User: The target is an antibiotic biosynthesis monooxygenase from Rhodobacterales: MYARITPYKMKPGSKDAAMKIMDKLKDQIMALPGQHSFLNVLDDKAGSGYVVSTTELSETSPETAEKIKGLWANFASYIEGQPQAHSFEVLADWKR

The starting design is an antibody Fv: VH: EVKLVESGGGLVQPGGSLRLACATSGFTFSDYQMSWVRQPPGKALEWLGFIRSKVFGETTEYSASVKGRFTISRDNSQSSLYLQMNTLRAEDSATYYCARSMEGKLDNIAYWGQGTLVTVSA VL: DIVMTQSPSSLAVSAGEKVTMNCKSSQSLRKRYRVLNKLAWYQQKPGQSPKLLIYWADERASGVPDRFTGSGSGTDFALTISSVQAEDLAVYYCKQSLSGFTFGGGTKLEIK

Modelled complex:
Amino acid sequence: MYARITPYKMKPGSKDAAMKIMDKLKDQIMALPGQHSFLNVLDDKAGSGYVVSTTELSETSPETAEKIKGLWANFASYIEGQPQAHSFEVLADWKR
Amino acid sequence: EVKLVESGGGLVQPGGSLRLACATSGFTFSDYQMSWVRQPPGKALEWLGFIRSKVFGETTEYSASVKGRFTISRDNSQSSLYLQMNTLRAEDSATYYCARSMEGKLDNIAYWGQGTLVTVSA
Amino acid sequence: DIVMTQSPSSLAVSAGEKVTMNCKSSQSLRKRYRVLNKLAWYQQKPGQSPKLLIYWADERASGVPDRFTGSGSGTDFALTISSVQAEDLAVYYCKQSLSGFTFGGGTKLEIK
């Protein structure tokens, strides 16, 4: 199990619009190859957020990377810059 | 061009069985969630169940009205959807539609076949 | 199970009139902490298969005229046709997609 963690910065006043777009993309996000879970967190006061996506695949294919880039493009008006993902090995994933 | 063509409808006695098929073309069948929906003559639409796409494990969900009697299956190599109907009753008489979701929007049925008529009568 | 109730069951109007039909669900079609309402509207003209008009309560499907507007949230939804045309003669169904799918009983629109 691996995780892609993407820090992002939300523009002021953009939370509600971004959440609506995120809800519209749920099925596409969960259909990504190997996709296991998706968590998006935001400190609204600071505008700082993270997307944590877990996957069974150790590598992201060029095709999947292009799909992910296209998904982020839907948020271009609501986030600052171009978010960059970082890859991690999951050492523990406990749920109640 | 997205095409959905139902077949296998006809006259059947109560307690009988019938298998419907839906031949599809114009899209990558394995990528899409598929539904069966019926409509008795002059009555409302009734969703029967769906089968998920390949990436979601091809699992099924059914309405309470047909659960245990009807089985949805798919053959991705033949781009075909099936409905096996067992223990048929008069209230199962309807036009049966094959239906496909929107791309990437599983909760929205966007494409419908023309339907096949099933009549359950003694 | 989610029950979908449509009203009125039928109505007749003159061309050019504005009509509003309603759909009520037995429970909210928007989950807590979510934004989208899981409601769609379908049009079925006589002798034809259903056609998707509106999804997510207010999103117009491709090719659907601007005179069709979806509104509402939670448990109460409406479809409005701002200036009814002769070709709008149909039965209109709402559908929930929060837990399985459920269609309402339909609203039949006739043109005088």
């Amino acid at each position: 199990m691996y995780a892609r963690i993407t820090p992002y910065k939300m523009k002021p006043g953009s939370k509600d619009a971004a959440m609506k777009i995120m809800d519209k993309l749920k099925d596409q996000i969960m259909a990504l190859p190997g996709q296991h879970s998706f968590l998006n967190v935001l400190d609204d006061k600071a505008g700082s957020g993270y997307v944590v996506s877990t996957t069974e695949l150790s590598e992201t294919s060029p095709e999947t990377a292009e799909k992910i880039k296209g998904l982020w493009a839907n948020f271009a008006s609501y986030i600052e810059g171009q978010p960059q993902a970082h890859s991690f090995e999951v050492l523990a994933d406990w749920k109640r | 061009e997205v095409k959905l063509v139902e077949s296998g409808g006809g006259l059947v006695q109560p307690g009988g069985s019938l298998r419907l098929a839906c031949a599809t073309s114009g899209f990558t069948f394995s990528d899409y969630q598929m539904s069966w929906v019926r409509q008795p003559p002059g009555k409302a639409l009734e969703w029967l169940g769906f089968i998920r796409s390949k990436v979601f494990g091809e699992t099924t969900e059914y309405s309470a009205s047909v659960k245990g009697r009807f089985t949805i299956s798919r053959d991705n190599s033949q781009s075909s959807l099936y409905l096996q109907m067992n223990t048929l009753r008069a209230e199962d008489s309807a036009t049966y539609y094959c239906a496909r979701s929107m791309e990437g929007k599983l909760d929205n049925i966007a494409y419908w076949g023309q339907g096949t008529l099933v009549t359950v009568s003694a | 199970d989610i029950v979908m109730t449509q009203s009125p069951s039928s109505l007749a109007v003159s061309a050019g009139e504005k009509v509003t039909m309603n759909c009520k669900s037995s429970q909210s079609l928007r989950k807590r902490y979510r934004v989208l309402n899981k409601l769609a509207w379908y049009q079925q003209k006589p002798g034809q298969s259903p056609k998707l008009l509106i999804y997510w309560a207010d999103e117009r499907a491709s090719g659907v005229p601007d005179r069709f507007t979806g509104s509402g949230s939670g448990t109460d939804f409406a479809l409005t046709i701002s200036s009814v045309q002769a070709e709008d003669l149909a039965v209109y169904y709402c559908k929930q997609s929060l837990s399985g799918f459920t269609f309402g009983g339909g609203t039949k629109l006739e043109i005088k």

How does it sit on the target?

Advisor: It lies against a helical stretch. In the light chain, CDR-L1 gathers around target Asp23: Arg34 forms a salt bridge to it, and the backbones of Val35 and Leu36 hydrogen-bond to it. In CDR-L2, Trp56 rests against target Lys24, while Glu59 pairs with that lysine's charge.

In the heavy chain, Leu106 of CDR-H3 meets target Asp27, with the like-charged heavy Asp107 nearby. Val55 and Phe56 of CDR-H2 together cover target Met30 and Ala31.

Numbering is sequential along each chain, without an antibody scheme. Structures and outcomes alike are computed, so every verdict rests on a predicted interface rather than an experiment.

User: What happens with light R34S/E59D?

Advisor: The calculation strongly disfavors it. The mutations remove the arginine that pairs with target Asp23 and shorten the acid that reaches target Lys24. Disturbing both salt bridges may be the cause, but the variant has no reliable predicted placement, and the two effects cannot be separated.

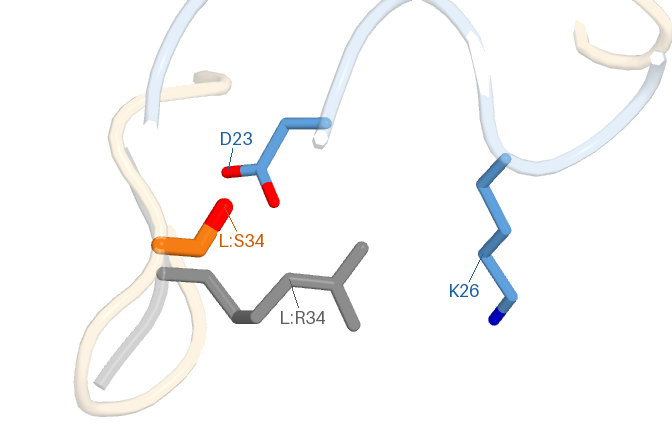
Light R34S is overlaid on the parent pose, with the old side chain gray, the new one orange, and target Asp23 and Lys26 blue. Here and below, any dashes link polar atoms that lie close in one sampled model; the text goes by what most predictions agree on, which may be fewer bonds.

User: How does heavy F56Y fare?

Advisor: It is disfavored. Tyrosine covers target Met30 and Ala31 just as phenylalanine does, so the contacts do not explain the difference. Its hydroxyl may be a poor match for this nonpolar patch.

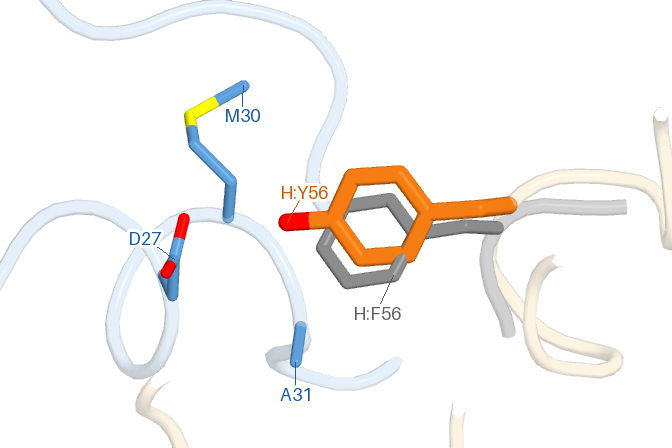
Heavy F56Y is shown with target Asp27, Met30 and Ala31.

User: And light L36M?

Advisor: This variant is strongly disfavored. Leucine nestles among target Lys20, Asp23 and Lys24, whereas methionine leaves the antibody's position uncertain. A compact, branched side chain may fit there better than a long, flexible one.

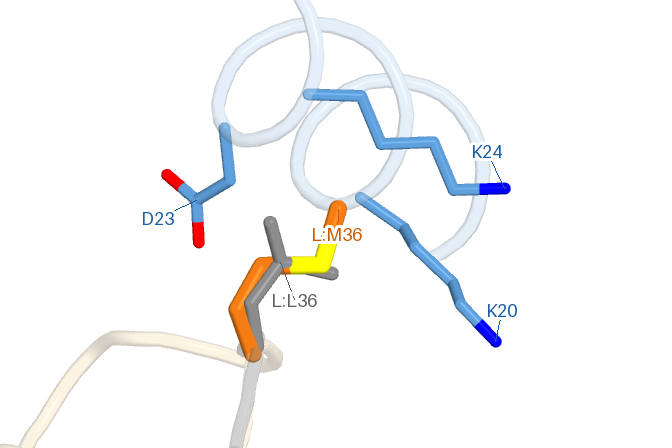
Light L36M is overlaid on the parent pose beside target Lys20, Asp23 and Lys24.

User: What about heavy G104P?

Advisor: Proline is strongly disfavored. This CDR-H3 glycine only grazes target Asp27 and Gln28, yet no dependable complex emerges once it is replaced. Proline restricts the backbone and removes its amide hydrogen, which could upset the loop's shape.

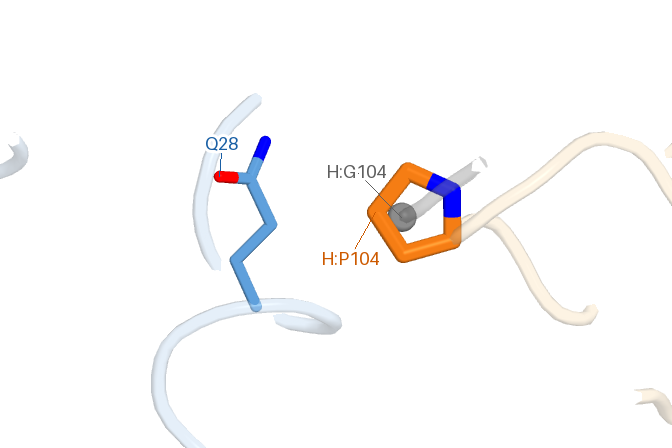
Heavy G104P appears beside target Gln28.

User: What does heavy F56D/L106E do?

Advisor: The pair is heavily disfavored by the calculation. One acid replaces the ring on target Met30 and Ala31, and another replaces the leucine against target Asp27. Lost nonpolar contact and charge repulsion are both plausible, though there is no trustworthy structure to check.

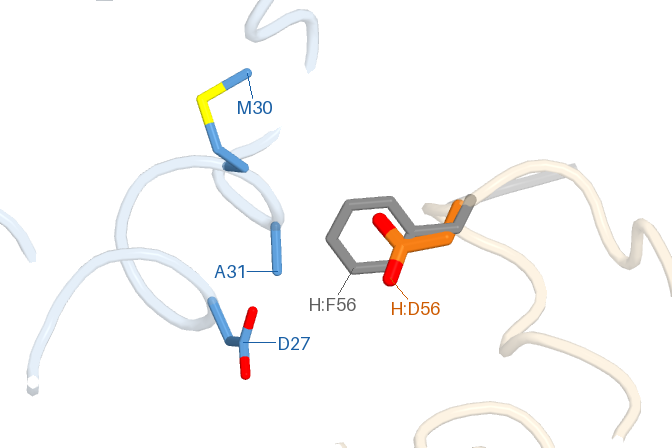
Heavy F56D is overlaid on the parent pose near target Asp27, Met30 and Ala31.

User: How about light V35T?

Advisor: It is strongly favored, and this variant becomes the parent sequence. Threonine keeps valine's contact with target Lys20 and its backbone hydrogen bond to target Asp23. It adds a side-chain hydrogen bond to that aspartate and a contact with target Met19. Meanwhile, light Arg34 keeps its salt bridge but no longer presses against target Asp23 or sits near the like-charged target Lys26.

The likely advantage is that threonine preserves valine's branched shape while offering a hydroxyl to a nearby carboxylate.

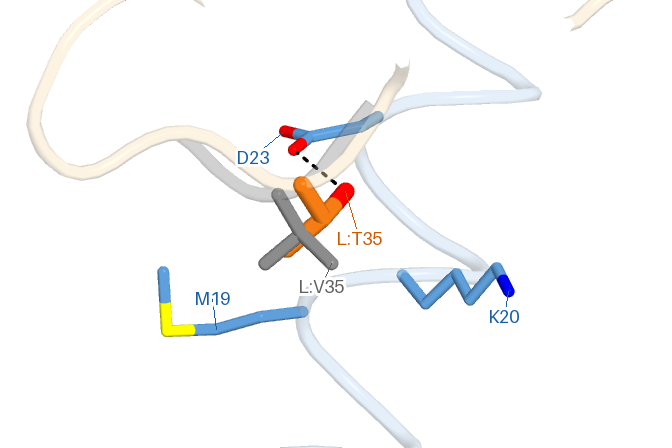
Light V35T is shown with target Met19, Lys20 and Asp23.

User: On that parent, what does light R34L do?

Advisor: The calculation strongly disfavors it. Leucine touches target Asp23 but cannot form arginine's salt bridge, suggesting that nonpolar contact is no substitute for charge here.

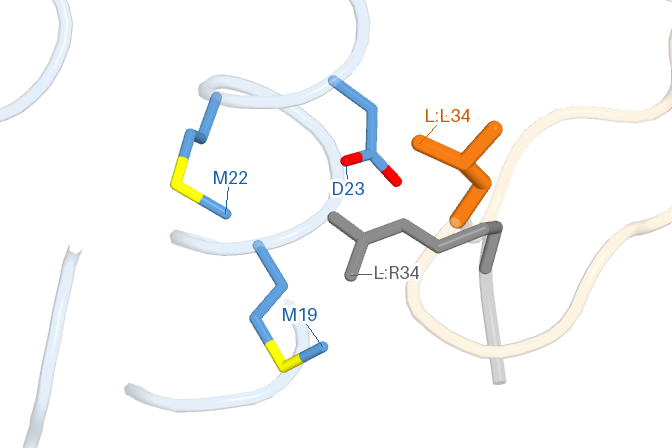
Light R34L appears with target Met19, Met22 and Asp23.

User: What about heavy F56T/light W56Q?

Advisor: That combination is strongly disfavored. It removes the aromatic rings lying on target Met30 and Ala31 at one site and target Lys24 at the other, and the prediction finds no convincing arrangement. Smaller polar residues probably cover these surfaces poorly, but either mutation could be responsible.

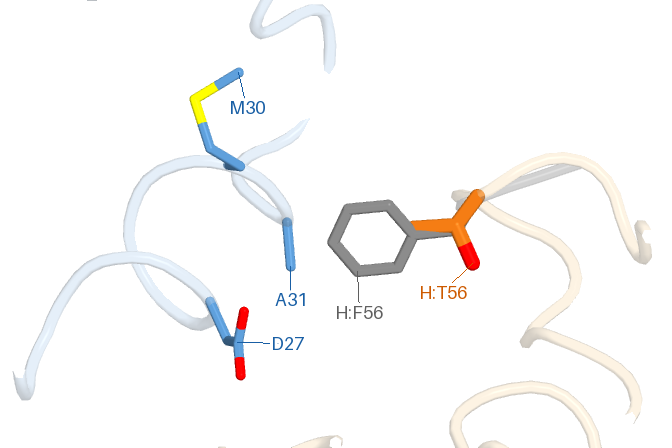
Heavy F56T is overlaid on the parent pose beside target Asp27, Met30 and Ala31.

User: And heavy L106N/light D58Y?

Advisor: It comes out strongly disfavored. In the parent, heavy Leu106 contacts target Asp27, while light Asp58 in CDR-L2 just brushes target Lys20. The variant makes the first position polar and trades the second's charge for a bulky ring. It cannot be placed reliably, so contacts do not reveal which change matters.

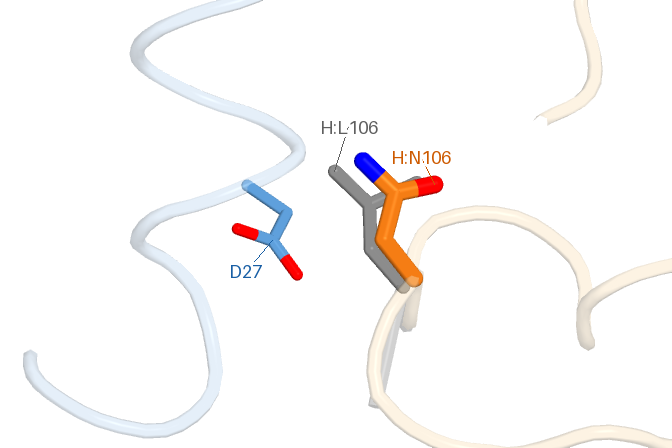
Heavy L106N is overlaid on the parent pose next to target Asp27.

User: How does heavy L106G/light L36E compare?

Advisor: It is heavily disfavored. Glycine removes the side chain resting on target Asp27, and glutamate puts a negative charge where light Leu36 meets target Lys20, Asp23 and Lys24. Lost packing or repulsion from that Asp23 could contribute, but the modelled complex is too uncertain to say.

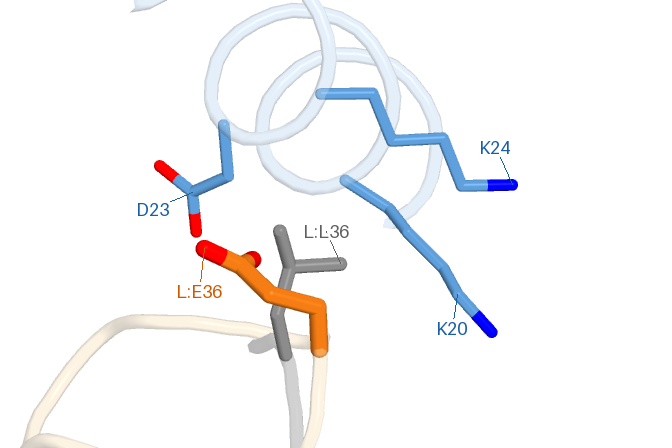
Light L36E is overlaid on the parent pose among target Lys20, Asp23 and Lys24.

User: What does heavy L106N do alone?

Advisor: The calculation favors it, so it joins light V35T in the parent sequence. Like leucine, asparagine lies against target Asp27 and hydrogen-bonds to it through the backbone. The unchanged contacts leave the gain unexplained, although an amide may suit the charged surroundings better. The result also implicates light D58Y, alone or in combination, in the earlier pair's setback.

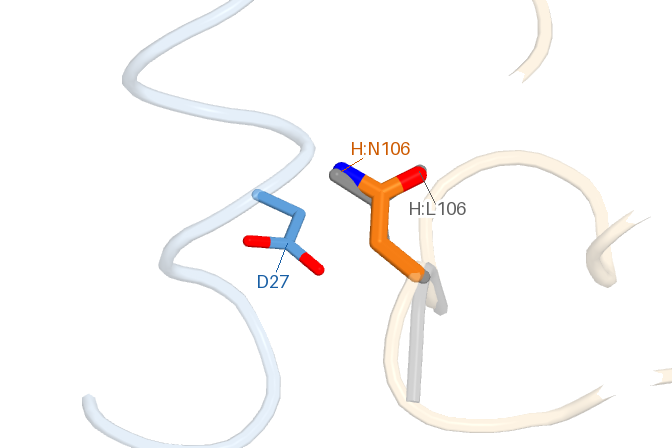
Heavy L106N is shown beside target Asp27.

User: What about heavy V55A/light E59D?

Advisor: The pair is favored, and both mutations enter the parent sequence. Heavy Ala55 still touches target Ala31, and light Asp59 retains the salt bridge to target Lys24. Shorter side chains apparently suffice, but no new contact at either position explains the gain, and neither mutation can take individual credit.

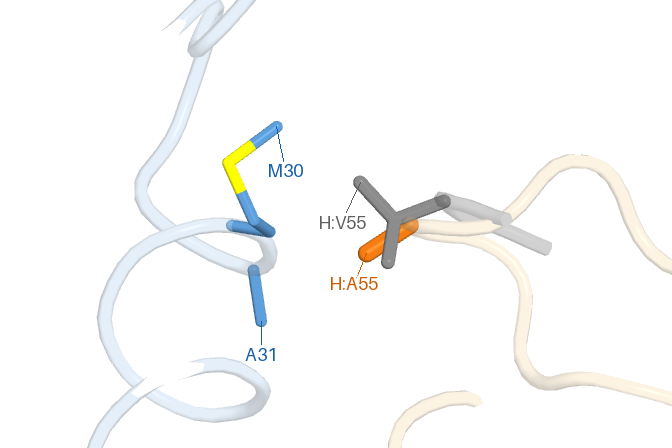
Heavy V55A appears with target Met30 and Ala31.

User: How does light L36M fare in this background?

Advisor: It is again strongly disfavored. Methionine keeps contact with target Asp23 but loses target Lys20 and Lys24, and light Thr35 loses its backbone hydrogen bond to the aspartate. Leucine's shape thus seems both to fill this site and to position its neighbor.

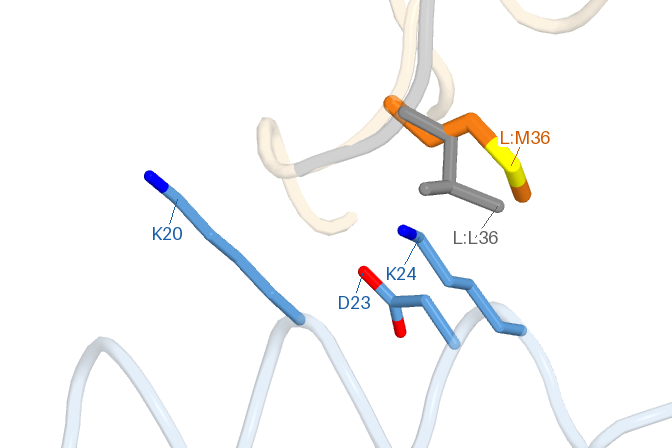
Light L36M is shown with target Lys20, Asp23 and Lys24.

User: And light R34N?

Advisor: Asparagine is disfavored. It rests against target Asp23 without a salt bridge. Light Thr35 also loses its packing against that aspartate, and light Leu36 loses target Lys20, suggesting that the effect spreads along the loop.

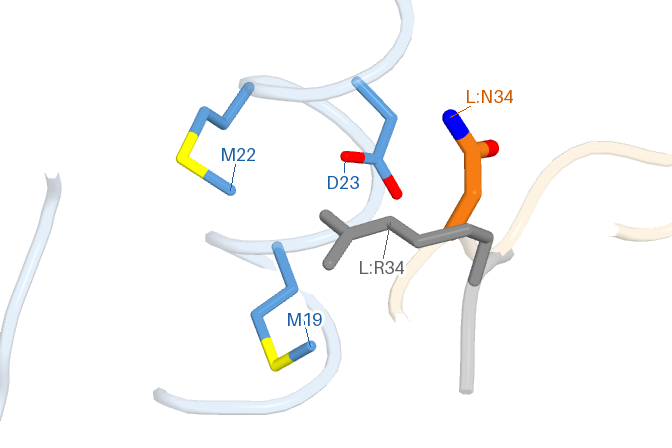
Light R34N appears beside target Met19, Met22 and Asp23.

User: What happens with light R34S alone?

Advisor: The calculation disfavors it. Serine scarcely reaches target Asp23, and light Leu36 again loses target Lys20. Leucine, asparagine and serine all give up the salt bridge, making that the simplest shared explanation.

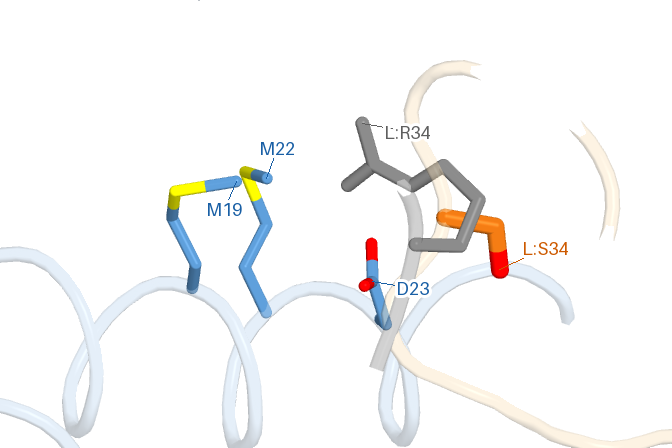
Light R34S is shown with target Met19, Met22 and Asp23.

User: What does heavy F56Y do on the current parent?

Advisor: It is disfavored here too. Phenylalanine now touches target Asp27 as well as Met30 and Ala31. Tyrosine keeps the latter two contacts and exchanges the first for a hydrogen bond to the aspartate's backbone. That bond may not repay the cost of taking the hydroxyl out of water.

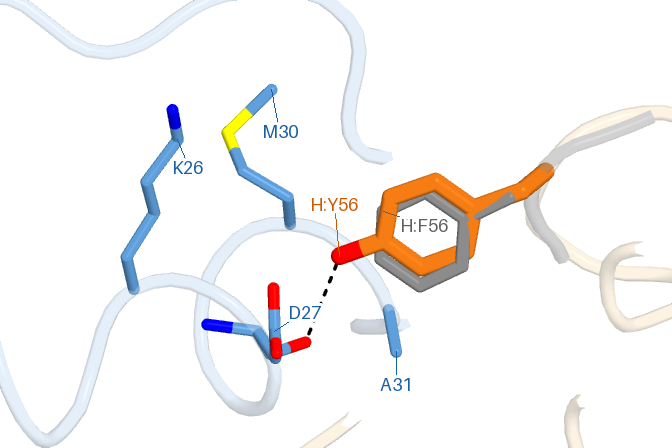
Heavy F56Y appears with target Lys26, Asp27, Met30 and Ala31.

User: How about heavy G104T?

Advisor: This mutation is strongly disfavored. Threonine presses against target Gln28, which glycine only skims, while light Thr35 loses its packing against target Asp23. Together with the proline result, this suggests that the position needs glycine's small size or backbone freedom.

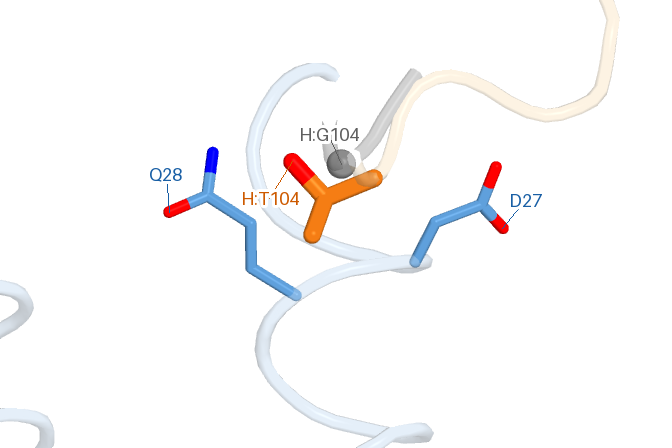
Heavy G104T is shown beside target Asp27 and Gln28.

User: And heavy F56Y/light D59N?

Advisor: The calculation strongly disfavors the pair. It adds a hydroxyl near target Met30 and Ala31 and neutralizes the partner of target Lys24, and no reliable placement results. Heavy F56Y alone costs less on this parent, so losing the salt bridge probably adds to the penalty.

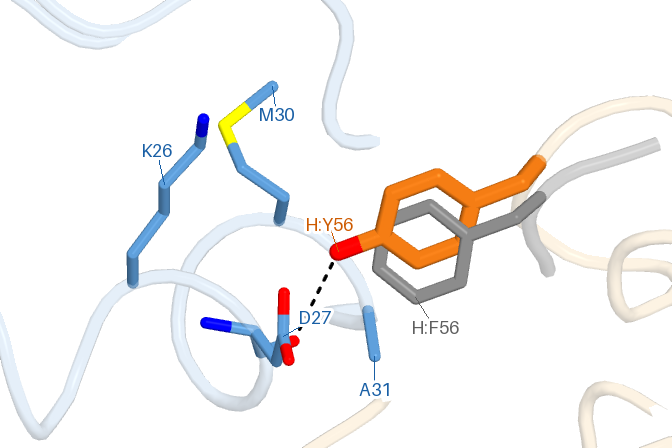
Heavy F56Y is drawn with target Lys26, Asp27, Met30 and Ala31.

User: Which design is best overall?

Advisor: The one carrying heavy V55A/L106N and light V35T/E59D is strongly favored over the start, and its interface is predicted with confidence.

Its sequence is: VH: EVKLVESGGGLVQPGGSLRLACATSGFTFSDYQMSWVRQPPGKALEWLGFIRSKAFGETTEYSASVKGRFTISRDNSQSSLYLQMNTLRAEDSATYYCARSMEGKNDNIAYWGQGTLVTVSA VL: DIVMTQSPSSLAVSAGEKVTMNCKSSQSLRKRYRTLNKLAWYQQKPGQSPKLLIYWADDRASGVPDRFTGSGSGTDFALTISSVQAEDLAVYYCKQSLSGFTFGGGTKLEIK

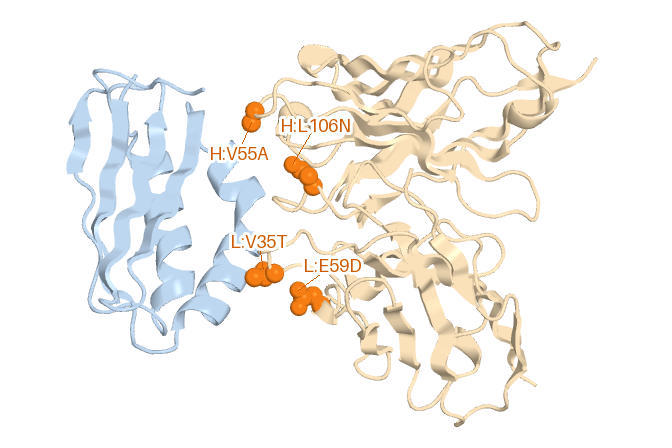
The whole final complex shows the target in pale blue and the binder in pale orange, with side chains that differ from the start as orange spheres.

User: What does this target want from a binder?

Advisor: In the light chain, the predictions favor a close fit around target Asp23: a positive arginine at 34, a small hydrogen-bonding threonine at 35, and a branched leucine at 36 that also spans target Lys20 and Lys24. That Lys24 appears best served by an acid at light 59, alongside light Trp56, whose contribution is not isolated.

In the heavy chain, they favor phenylalanine at 56 over target Met30 and Ala31, polar asparagine at 106 beside target Asp27, and glycine at 104. A small alanine is accommodated at heavy 55, at least together with light Asp59.

The predictions argue against removing either salt bridge, putting methionine at light 36, making heavy 56 more polar, or enlarging heavy 104. An added hydrogen bond is no guarantee of better predicted binding: a new hydroxyl is favored at light 35, where the existing contacts survive, and disfavored at heavy 56, beside a nonpolar patch.